A phenylalanine on a loop of the target, the minor capsid protein of Heyndrickxia, is the landmark of this site: the starting nanobody surrounds its ring with both framework and CDR side chains. All structures and binding outcomes here come from computation, and none has been measured.

Target sequence: MMPHTVQLQSYSGSSRYGESYADPVTITHVRVVPKSQLKTQLTFGFNAETIDFASMLFIDVSTSKQITDGAEQDLKIVPKEKDKVIFKGKEYVIQSADELLAGDKVHHYECGLNGV

Starting nanobody: QVQLQESGGGLVQAGGSLRLSCAASGTIFYISVMGWYRQAPGKERELVAGITNRGTTNYADSVKSRFTISRDNAKNTVYLQMNSLKPEDTAVYYCAAAEFLFGEPDYWGQGTQVTVSS

The predicted pose of the binder on its target:
Amino acid sequence: MMPHTVQLQSYSGSSRYGESYADPVTITHVRVVPKSQLKTQLTFGFNAETIDFASMLFIDVSTSKQITDGAEQDLKIVPKEKDKVIFKGKEYVIQSADELLAGDKVHHYECGLNGV
Amino acid sequence: QVQLQESGGGLVQAGGSLRLSCAASGTIFYISVMGWYRQAPGKERELVAGITNRGTTNYADSVKSRFTISRDNAKNTVYLQMNSLKPEDTAVYYCAAAEFLFGEPDYWGQGTQVTVSS
Repeated sequence: MMPHTVQLQSYSGSSRYGESYADPVTITHVRVVPKSQLKTQLTFGFNAETIDFASMLFIDVSTSKQITDGAEQDLKIVPKEKDKVIFKGKEYVIQSADELLAGDKVHHYECGLNGV
Repeated sequence: QVQLQESGGGLVQAGGSLRLSCAASGTIFYISVMGWYRQAPGKERELVAGITNRGTTNYADSVKSRFTISRDNAKNTVYLQMNSLKPEDTAVYYCAAAEFLFGEPDYWGQGTQVTVSS
């Protein structure tokens, strides 16, 4: 079940003036597992001590949508390391973004998040 | 769908070793994690070990340092090396797999019996 909505800001570069991010993209129908729920929501007993991340974000290419001009559209954005994620007003950084494949195509992404 | 086939179970004396294998097959599968659960008579099924597609592992406390899980992605096969076996390890061992790291395992094998005699 993919009940959550996040904003994703793609990392665009670093300079002596700081980090740059693209404008936020709203992505609907994703799953966020916050640190406090890792033990109860992850399978095979994985938790924060066995996973190198504080929280996790799951994005399903066929189910998750991005918002363009107020309407849901097919997902085109690709989550990557260093991207910023905003969920319930809290900021996170993607520490890893794993692609899980169905044949040649990405089926879903599993992203490890750390707080900012 | 994904089908899981276990092999390698049997009878062994305490202190011995066994290696379980679980081969996954199917037309399309995007398995995030595979691993093993076990169930002894009269007890609830319990985690033994899991391994993610990245190679991160997790073990039940009762088997740490004695059991090692590994994965061969080219063969879609997961192995459980069980060393220093004890009678308490006697159980039916089930291979399990999940498409997402959240939730519960989606696929289960039929199980293989491991019996450790004293």

That phenylalanine is target F44, and binder V33, Y37, L47, A96 and P105 gather around it. The binder's CDRs also reach target strands that carry M56, F58, D98, L100, H107 and E110. Each mutant makes one substitution in the baseline, meaning the best design up to that point.

## R54F in CDR2

R54F is likely a major setback. Binder R54 lies against target D98 and forms a salt bridge with it, whereas the phenylalanine mutant has no reliable modelled pose. A rigid, bulky ring may fit poorly beside this acidic residue, and the result does not show that the salt bridge itself is needed.

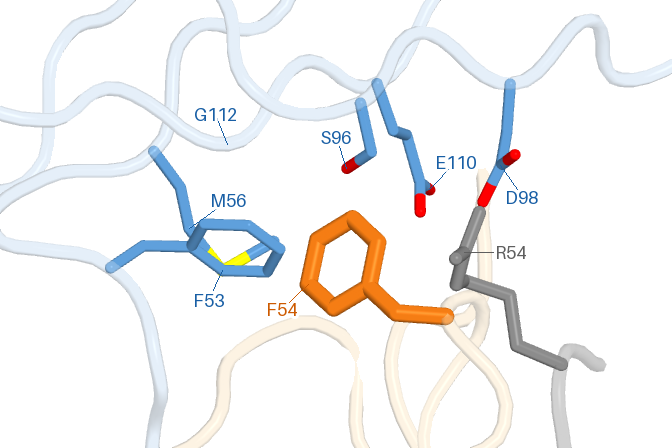
R54F, with the old side chain in gray, the new one in orange, and target residues including M56, D98 and E110 in blue. These views use one predicted model apiece and draw its polar contacts as dashes; the text follows the consensus of the predictions, so the two can differ.

## T56Y in CDR2

As far as predicted binding goes, T56Y is beneficial. Binder T56 only grazes target F46 and T50, while the tyrosine reaches target I51, D52 and F53. Its ring probably covers loop surface that threonine is too short to use. T56Y joins the baseline.

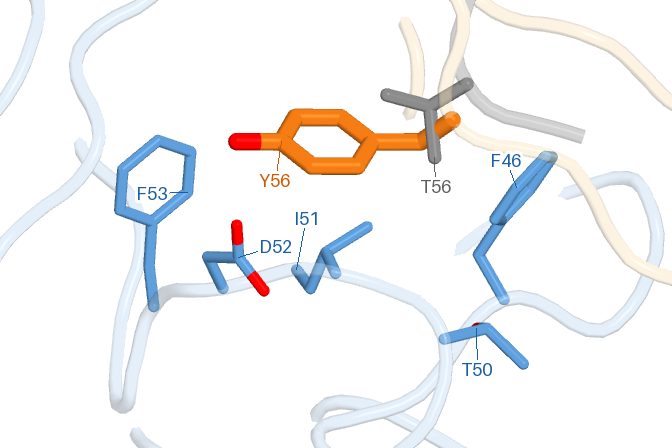
T56Y beside target F46, T50, I51, D52 and F53.

## I31V in CDR1

With I31V, the binder's modelled hold on the target loosens. Either side chain makes only marginal contact with target L100. Elsewhere, binder Y56 loses target F53, although binder Y30 gains a backbone hydrogen bond to target L101, and binder V33 and N53 pick up target F46 and L100, respectively. These mixed changes do not clearly explain the decline.

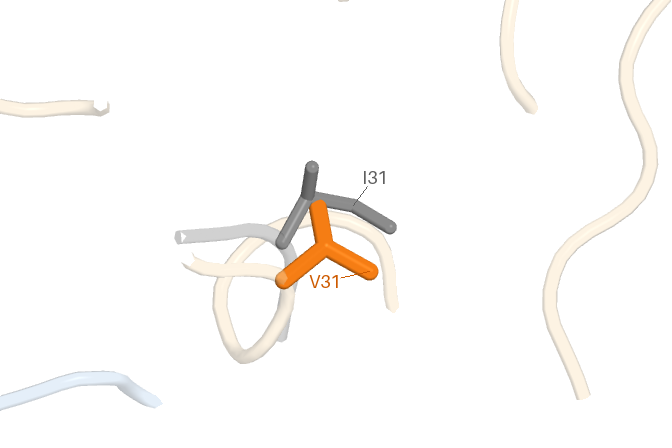
I31V, with no target residue near enough to be drawn.

## A98W in CDR3

In the model, A98W renders the binder less sticky toward the target. Binder A98 sits at the fringe of target T43 and F44. Tryptophan reaches target L42, but the pose shifts: binder Y37 and L47 come away from target F44, and binder R54 loses its packing against target D98. New contacts with target H107 and H108 apparently do not repay the disturbance.

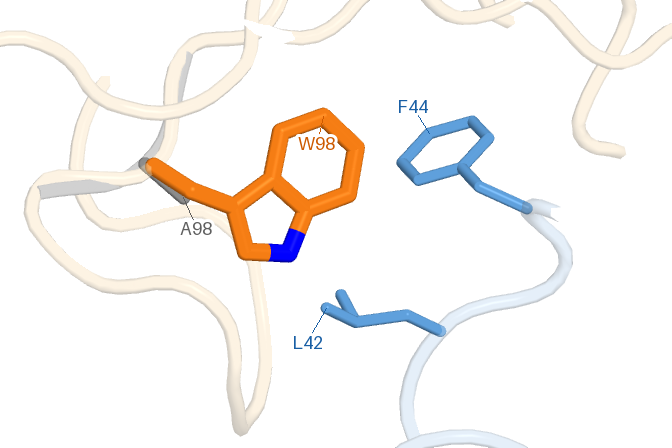
A98W near target L42 and F44, with the old binder laid onto the new pose.

## F102Q in CDR3

The F102Q mutant, set against the baseline, is predicted to be a far weaker binder. Binder F102 rests against target M2, R31 and F58, and with glutamine no dependable pose emerges. A flexible polar amide is probably a poor replacement for a ring among methionine, phenylalanine and the long arm of an arginine.

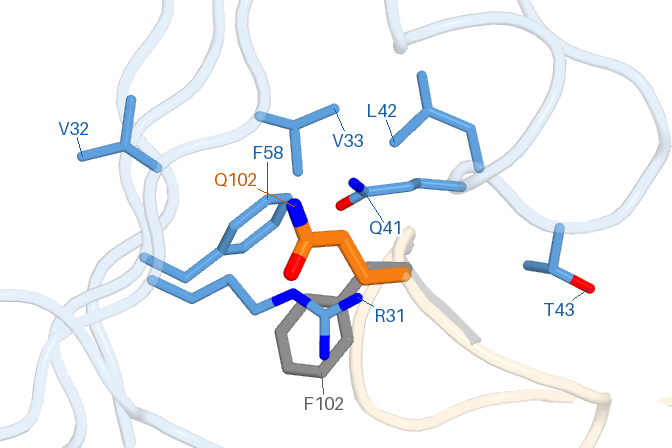
F102Q laid onto the earlier design's pose, with target residues including R31, L42 and F58.

## N58D in CDR2

What happens to computed binding with N58D is that it goes down. Binder N58 hydrogen-bonds to the backbone of target F44 and G45 and touches target F46 and T50. Aspartate keeps only the F46 contact, and binder Y56 also loses target D52 and F53. The likely cause is that a carboxylate cannot donate hydrogen bonds as the amide does, a loss that gains at target T43, H107 and H108 fail to offset.

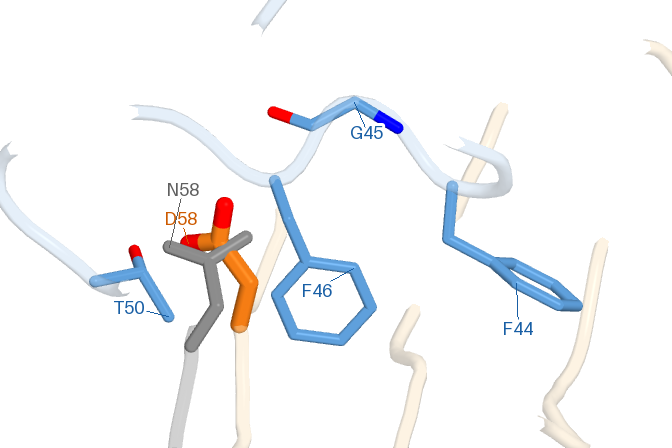
N58D beside target F44, G45, F46 and T50.

## G103N in CDR3

G103N is likely a large step backward. Binder G103 pairs backbone to backbone with target Q41, whereas the asparagine's backbone bonds to target T43. Binder L101 loses target L42 and F46, and binder N58 loses target T50, though binder V33 gains target F46. Glycine may allow a loop shape that keeps the nearby leucine seated.

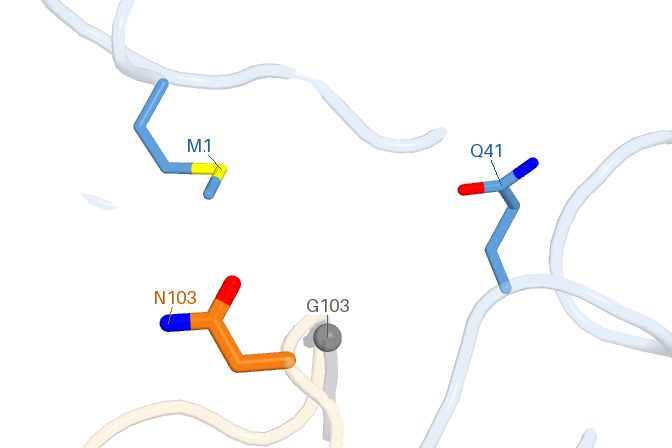
G103N with target M1 and Q41.

## G35P in CDR1

For predicted binding, G35P is highly detrimental. Binder G35 just brushes target F44, and the proline mutant cannot be placed on the target with confidence. Proline adds bulk and removes a backbone hydrogen-bond donor, so it may crowd the space around F44 or distort the binder's own strand.

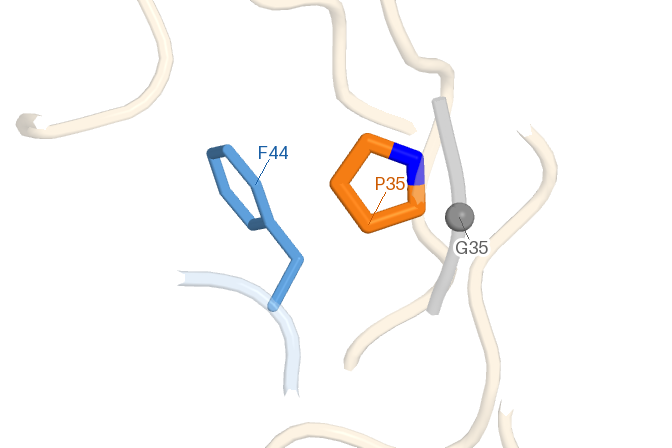
G35P next to target F44.

## F102W in CDR3

With F102W, the binder's hold is expected to loosen sharply. Where binder F102 contacts target M2, R31 and F58, tryptophan yields no trustworthy pose. Taken with the glutamine result, this suggests a spot matched to phenylalanine in both size and nonpolar character, where being aromatic is not enough.

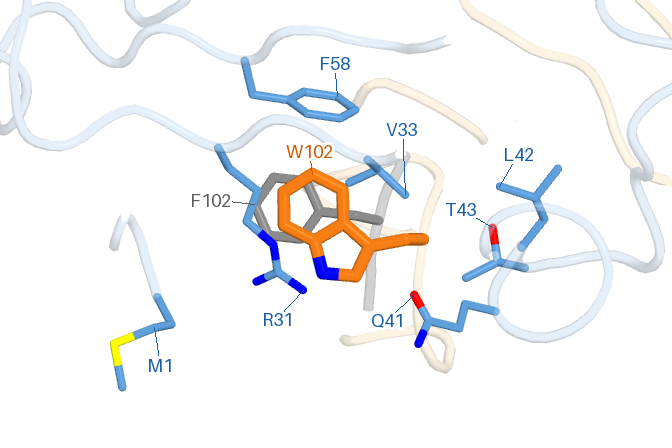
F102W among target residues including M1, R31, V33 and F58.

## A97L in CDR3

A97L leaves the modelled binder much less sticky. Binder A97 has only glancing contact with target F44, and the leucine mutant finds no convincing pose. The contacts say little about why, though a larger side chain at the base of CDR3 could disturb the loop.

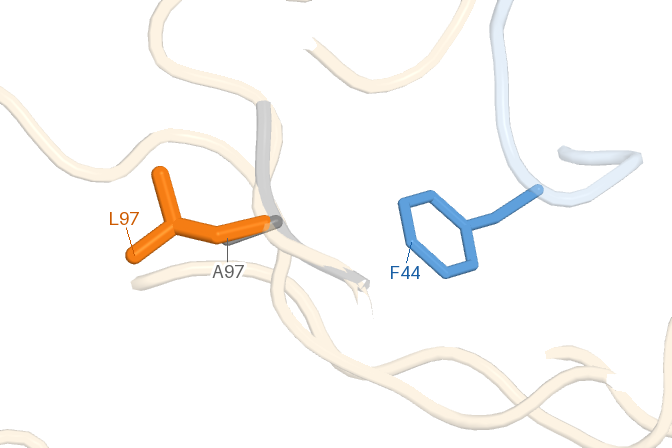
A97L laid onto the earlier design's pose, near target F44.

## F100T in CDR3

Compared with the baseline, F100T is computed to bind far more weakly. Binder F100 spans target M2, D60, H107 and H108, while threonine leaves the pose unresolved. A short, branched side chain presumably cannot supply the broad face that phenylalanine offers to the methionine and histidines.

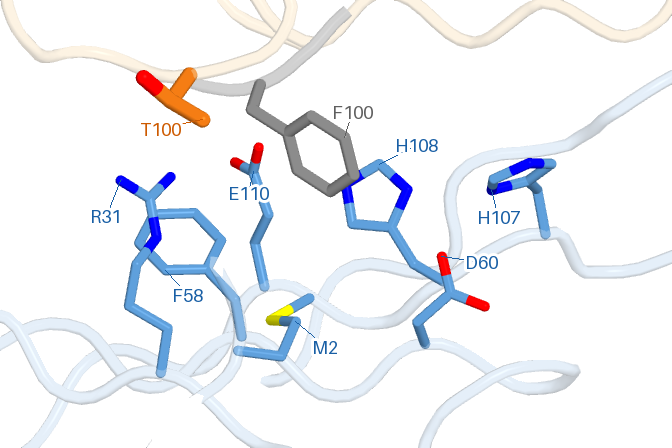
F100T with target residues including M2, D60, H107 and H108.

## R54A in CDR2

Predicted binding goes up greatly with R54A. Alanine gives up the arginine's salt bridge and hardly reaches target D98, but neighbouring binder N53 now hydrogen-bonds to D98 and leans on target L100. Binder Y30 trades target L100 for H108. Since phenylalanine also removes the charge yet fares badly, the benefit plausibly comes from small size, which lets N53 settle in. R54A joins T56Y in the baseline.

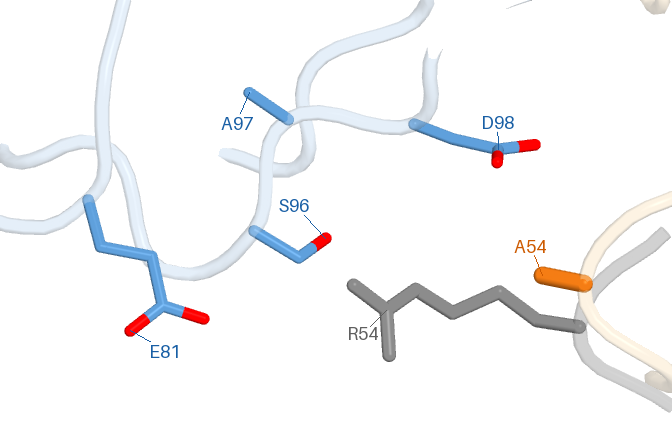
R54A near target E81, S96, A97 and D98.

## Y30F in CDR1

Y30F is likely a setback. Binder Y30 hydrogen-bonds to target H107 and lies against both H107 and H108. Phenylalanine keeps that packing and adds target A102, but has no hydroxyl for the bond. A large ring may earn its place here only when it also makes the polar contact.

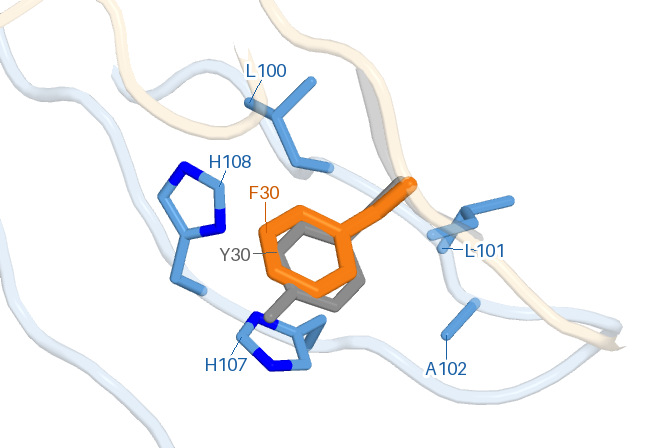
Y30F beside target L100, L101, A102, H107 and H108.

## S32N in CDR1

As far as modelled binding goes, S32N is severely detrimental. Binder S32 touches target L100 and hydrogen-bonds to target E110, and asparagine gives no credible pose. An amide can also donate to a carboxylate, so the problem is probably the extra length and bulk in a space that suits serine.

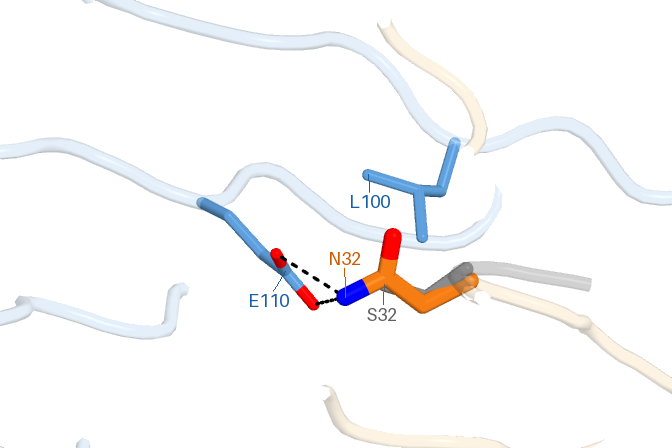
S32N with target L100 and E110.

## Y56V in CDR2

With Y56V, the predicted grip on the target slackens greatly. Binder Y56 covers target I51, D52 and F53, whereas the valine mutant has no well-defined pose. Valine is short and branched like the original threonine, which supports the idea that this position needs reach more than hydrophobicity alone.

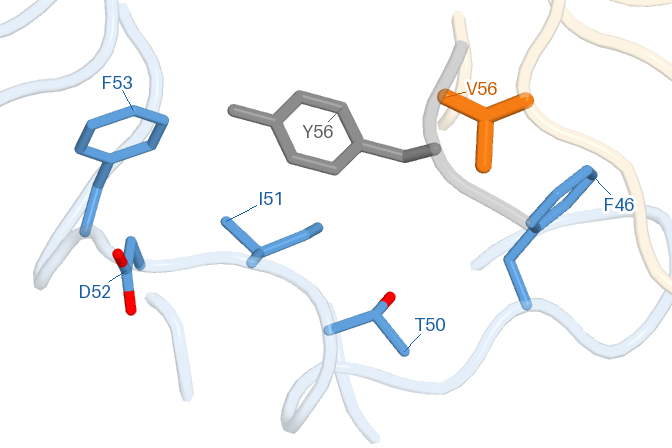
Y56V beside target F46, T50, I51, D52 and F53.

## Y30V in CDR1

Y30V is predicted to make the binder stickier. The tyrosine's hydrogen bond to target H107 and its contact with target H108 disappear, and valine nestles against target L100, L101 and H107. Binder F100 also gains target H107. The hydrogen bond is therefore dispensable, and a compact aliphatic group seems to fit the target's leucines better than either ring does. Y30V is carried into the baseline.

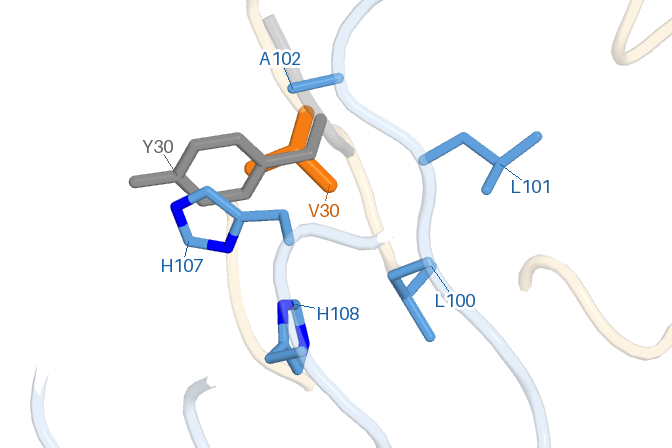
Y30V among target L100, L101, A102, H107 and H108.

## F100A in CDR3

The F100A mutant is expected to be a much weaker binder than the baseline. Phenylalanine's contacts with target M2, H107 and H108 give way to faint ones with target T43, H108 and E110. As with threonine, removing the ring probably leaves this patch uncovered.

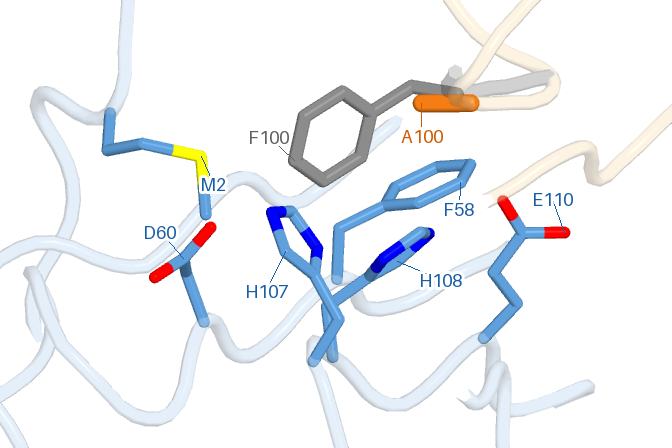
F100A with target residues including M2, H107, H108 and E110.

## G35Y in CDR1

Computed binding drops steeply with G35Y. Binder G35 lies at the edge of target F44, while the tyrosine, in a shifted pose, merely skims target T40. Binder V33 loses target F44, and binder V30 and S32 lose target L101 and L100, respectively, as new contacts form at target H108 and E110. Together with proline, this suggests little room for a side chain here.

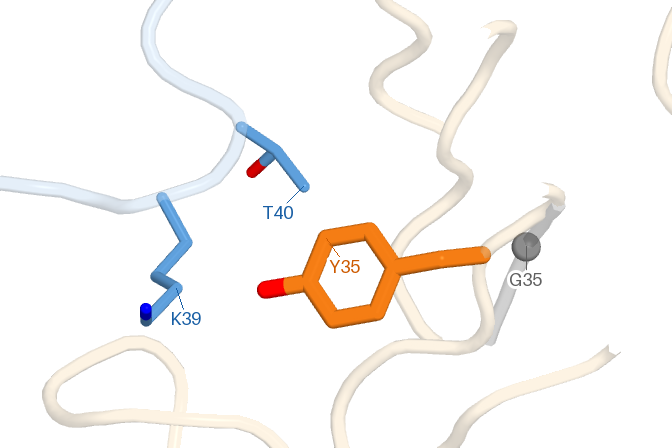
G35Y near target K39 and T40, with the old binder laid onto the new pose.

## T57Y in CDR2

T57Y is likely a wash. Threonine and tyrosine alike make only slight contact with target F46 and T50, so the larger ring appears to find no new surface. The baseline keeps T57.

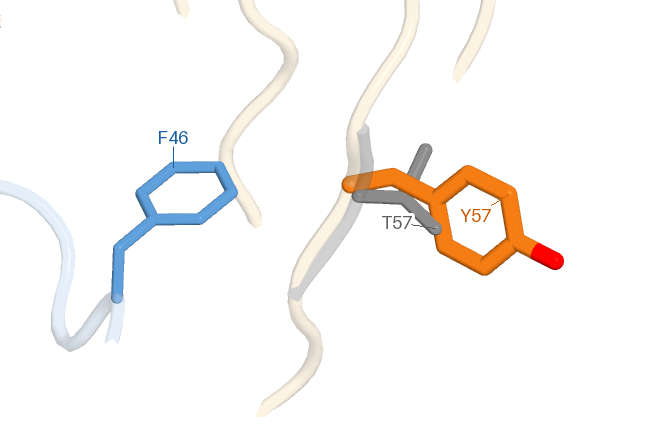
T57Y near target F46.

## The final design

The best design carries Y30V, R54A and T56Y. It is predicted to bind far better than the starting nanobody, and its interface is modelled with confidence.

Final sequence: QVQLQESGGGLVQAGGSLRLSCAASGTIFVISVMGWYRQAPGKERELVAGITNAGYTNYADSVKSRFTISRDNAKNTVYLQMNSLKPEDTAVYYCAAAEFLFGEPDYWGQGTQVTVSS

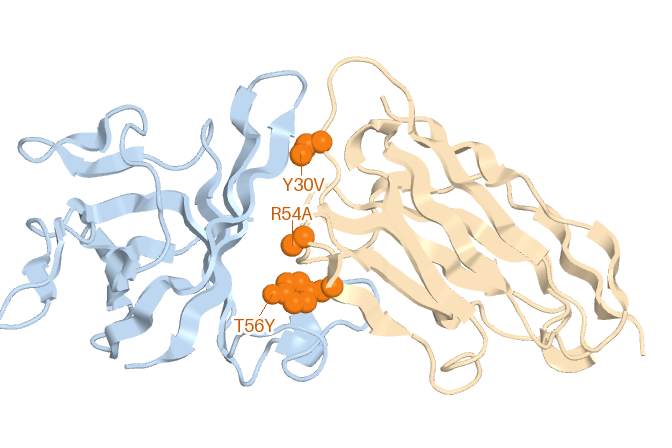
The whole final complex, with the target in pale blue, the binder in pale orange, and the side chains that differ from the start as orange spheres.

## What the target wants from a binder

Around target F44, the predictions favor an undisturbed, largely nonpolar cradle of binder V33, Y37, L47, A96 and P105, with binder G35, A97 and A98 kept small. They also favor an amide at binder 58 to bond with the target loop's backbone, and glycine at binder 103 to pair with target Q41. Binder L101 contacts target L42, F46, M56 and F58 and looks central, although no mutant tests it.

The models prefer phenylalanine at binder 100 and 102, against the patch formed by target M2, R31, F58, H107 and H108, and tyrosine at binder 56 to reach target I51 through F53. Along the target's strands they prefer compact binder residues: valine at 30 against the leucines, serine at 32 for target E110, and alanine at 54, beside the N53 that bonds to target D98.

The predictions argue against adding bulk at binder 32, 35, 97, 98 or 103, placing a ring at 54, shortening 31, 56 or 100, putting an acid at 58, or making 102 larger or polar. They also show that an existing salt bridge or hydrogen bond can be worth giving up when a smaller side chain appears to improve the surrounding fit.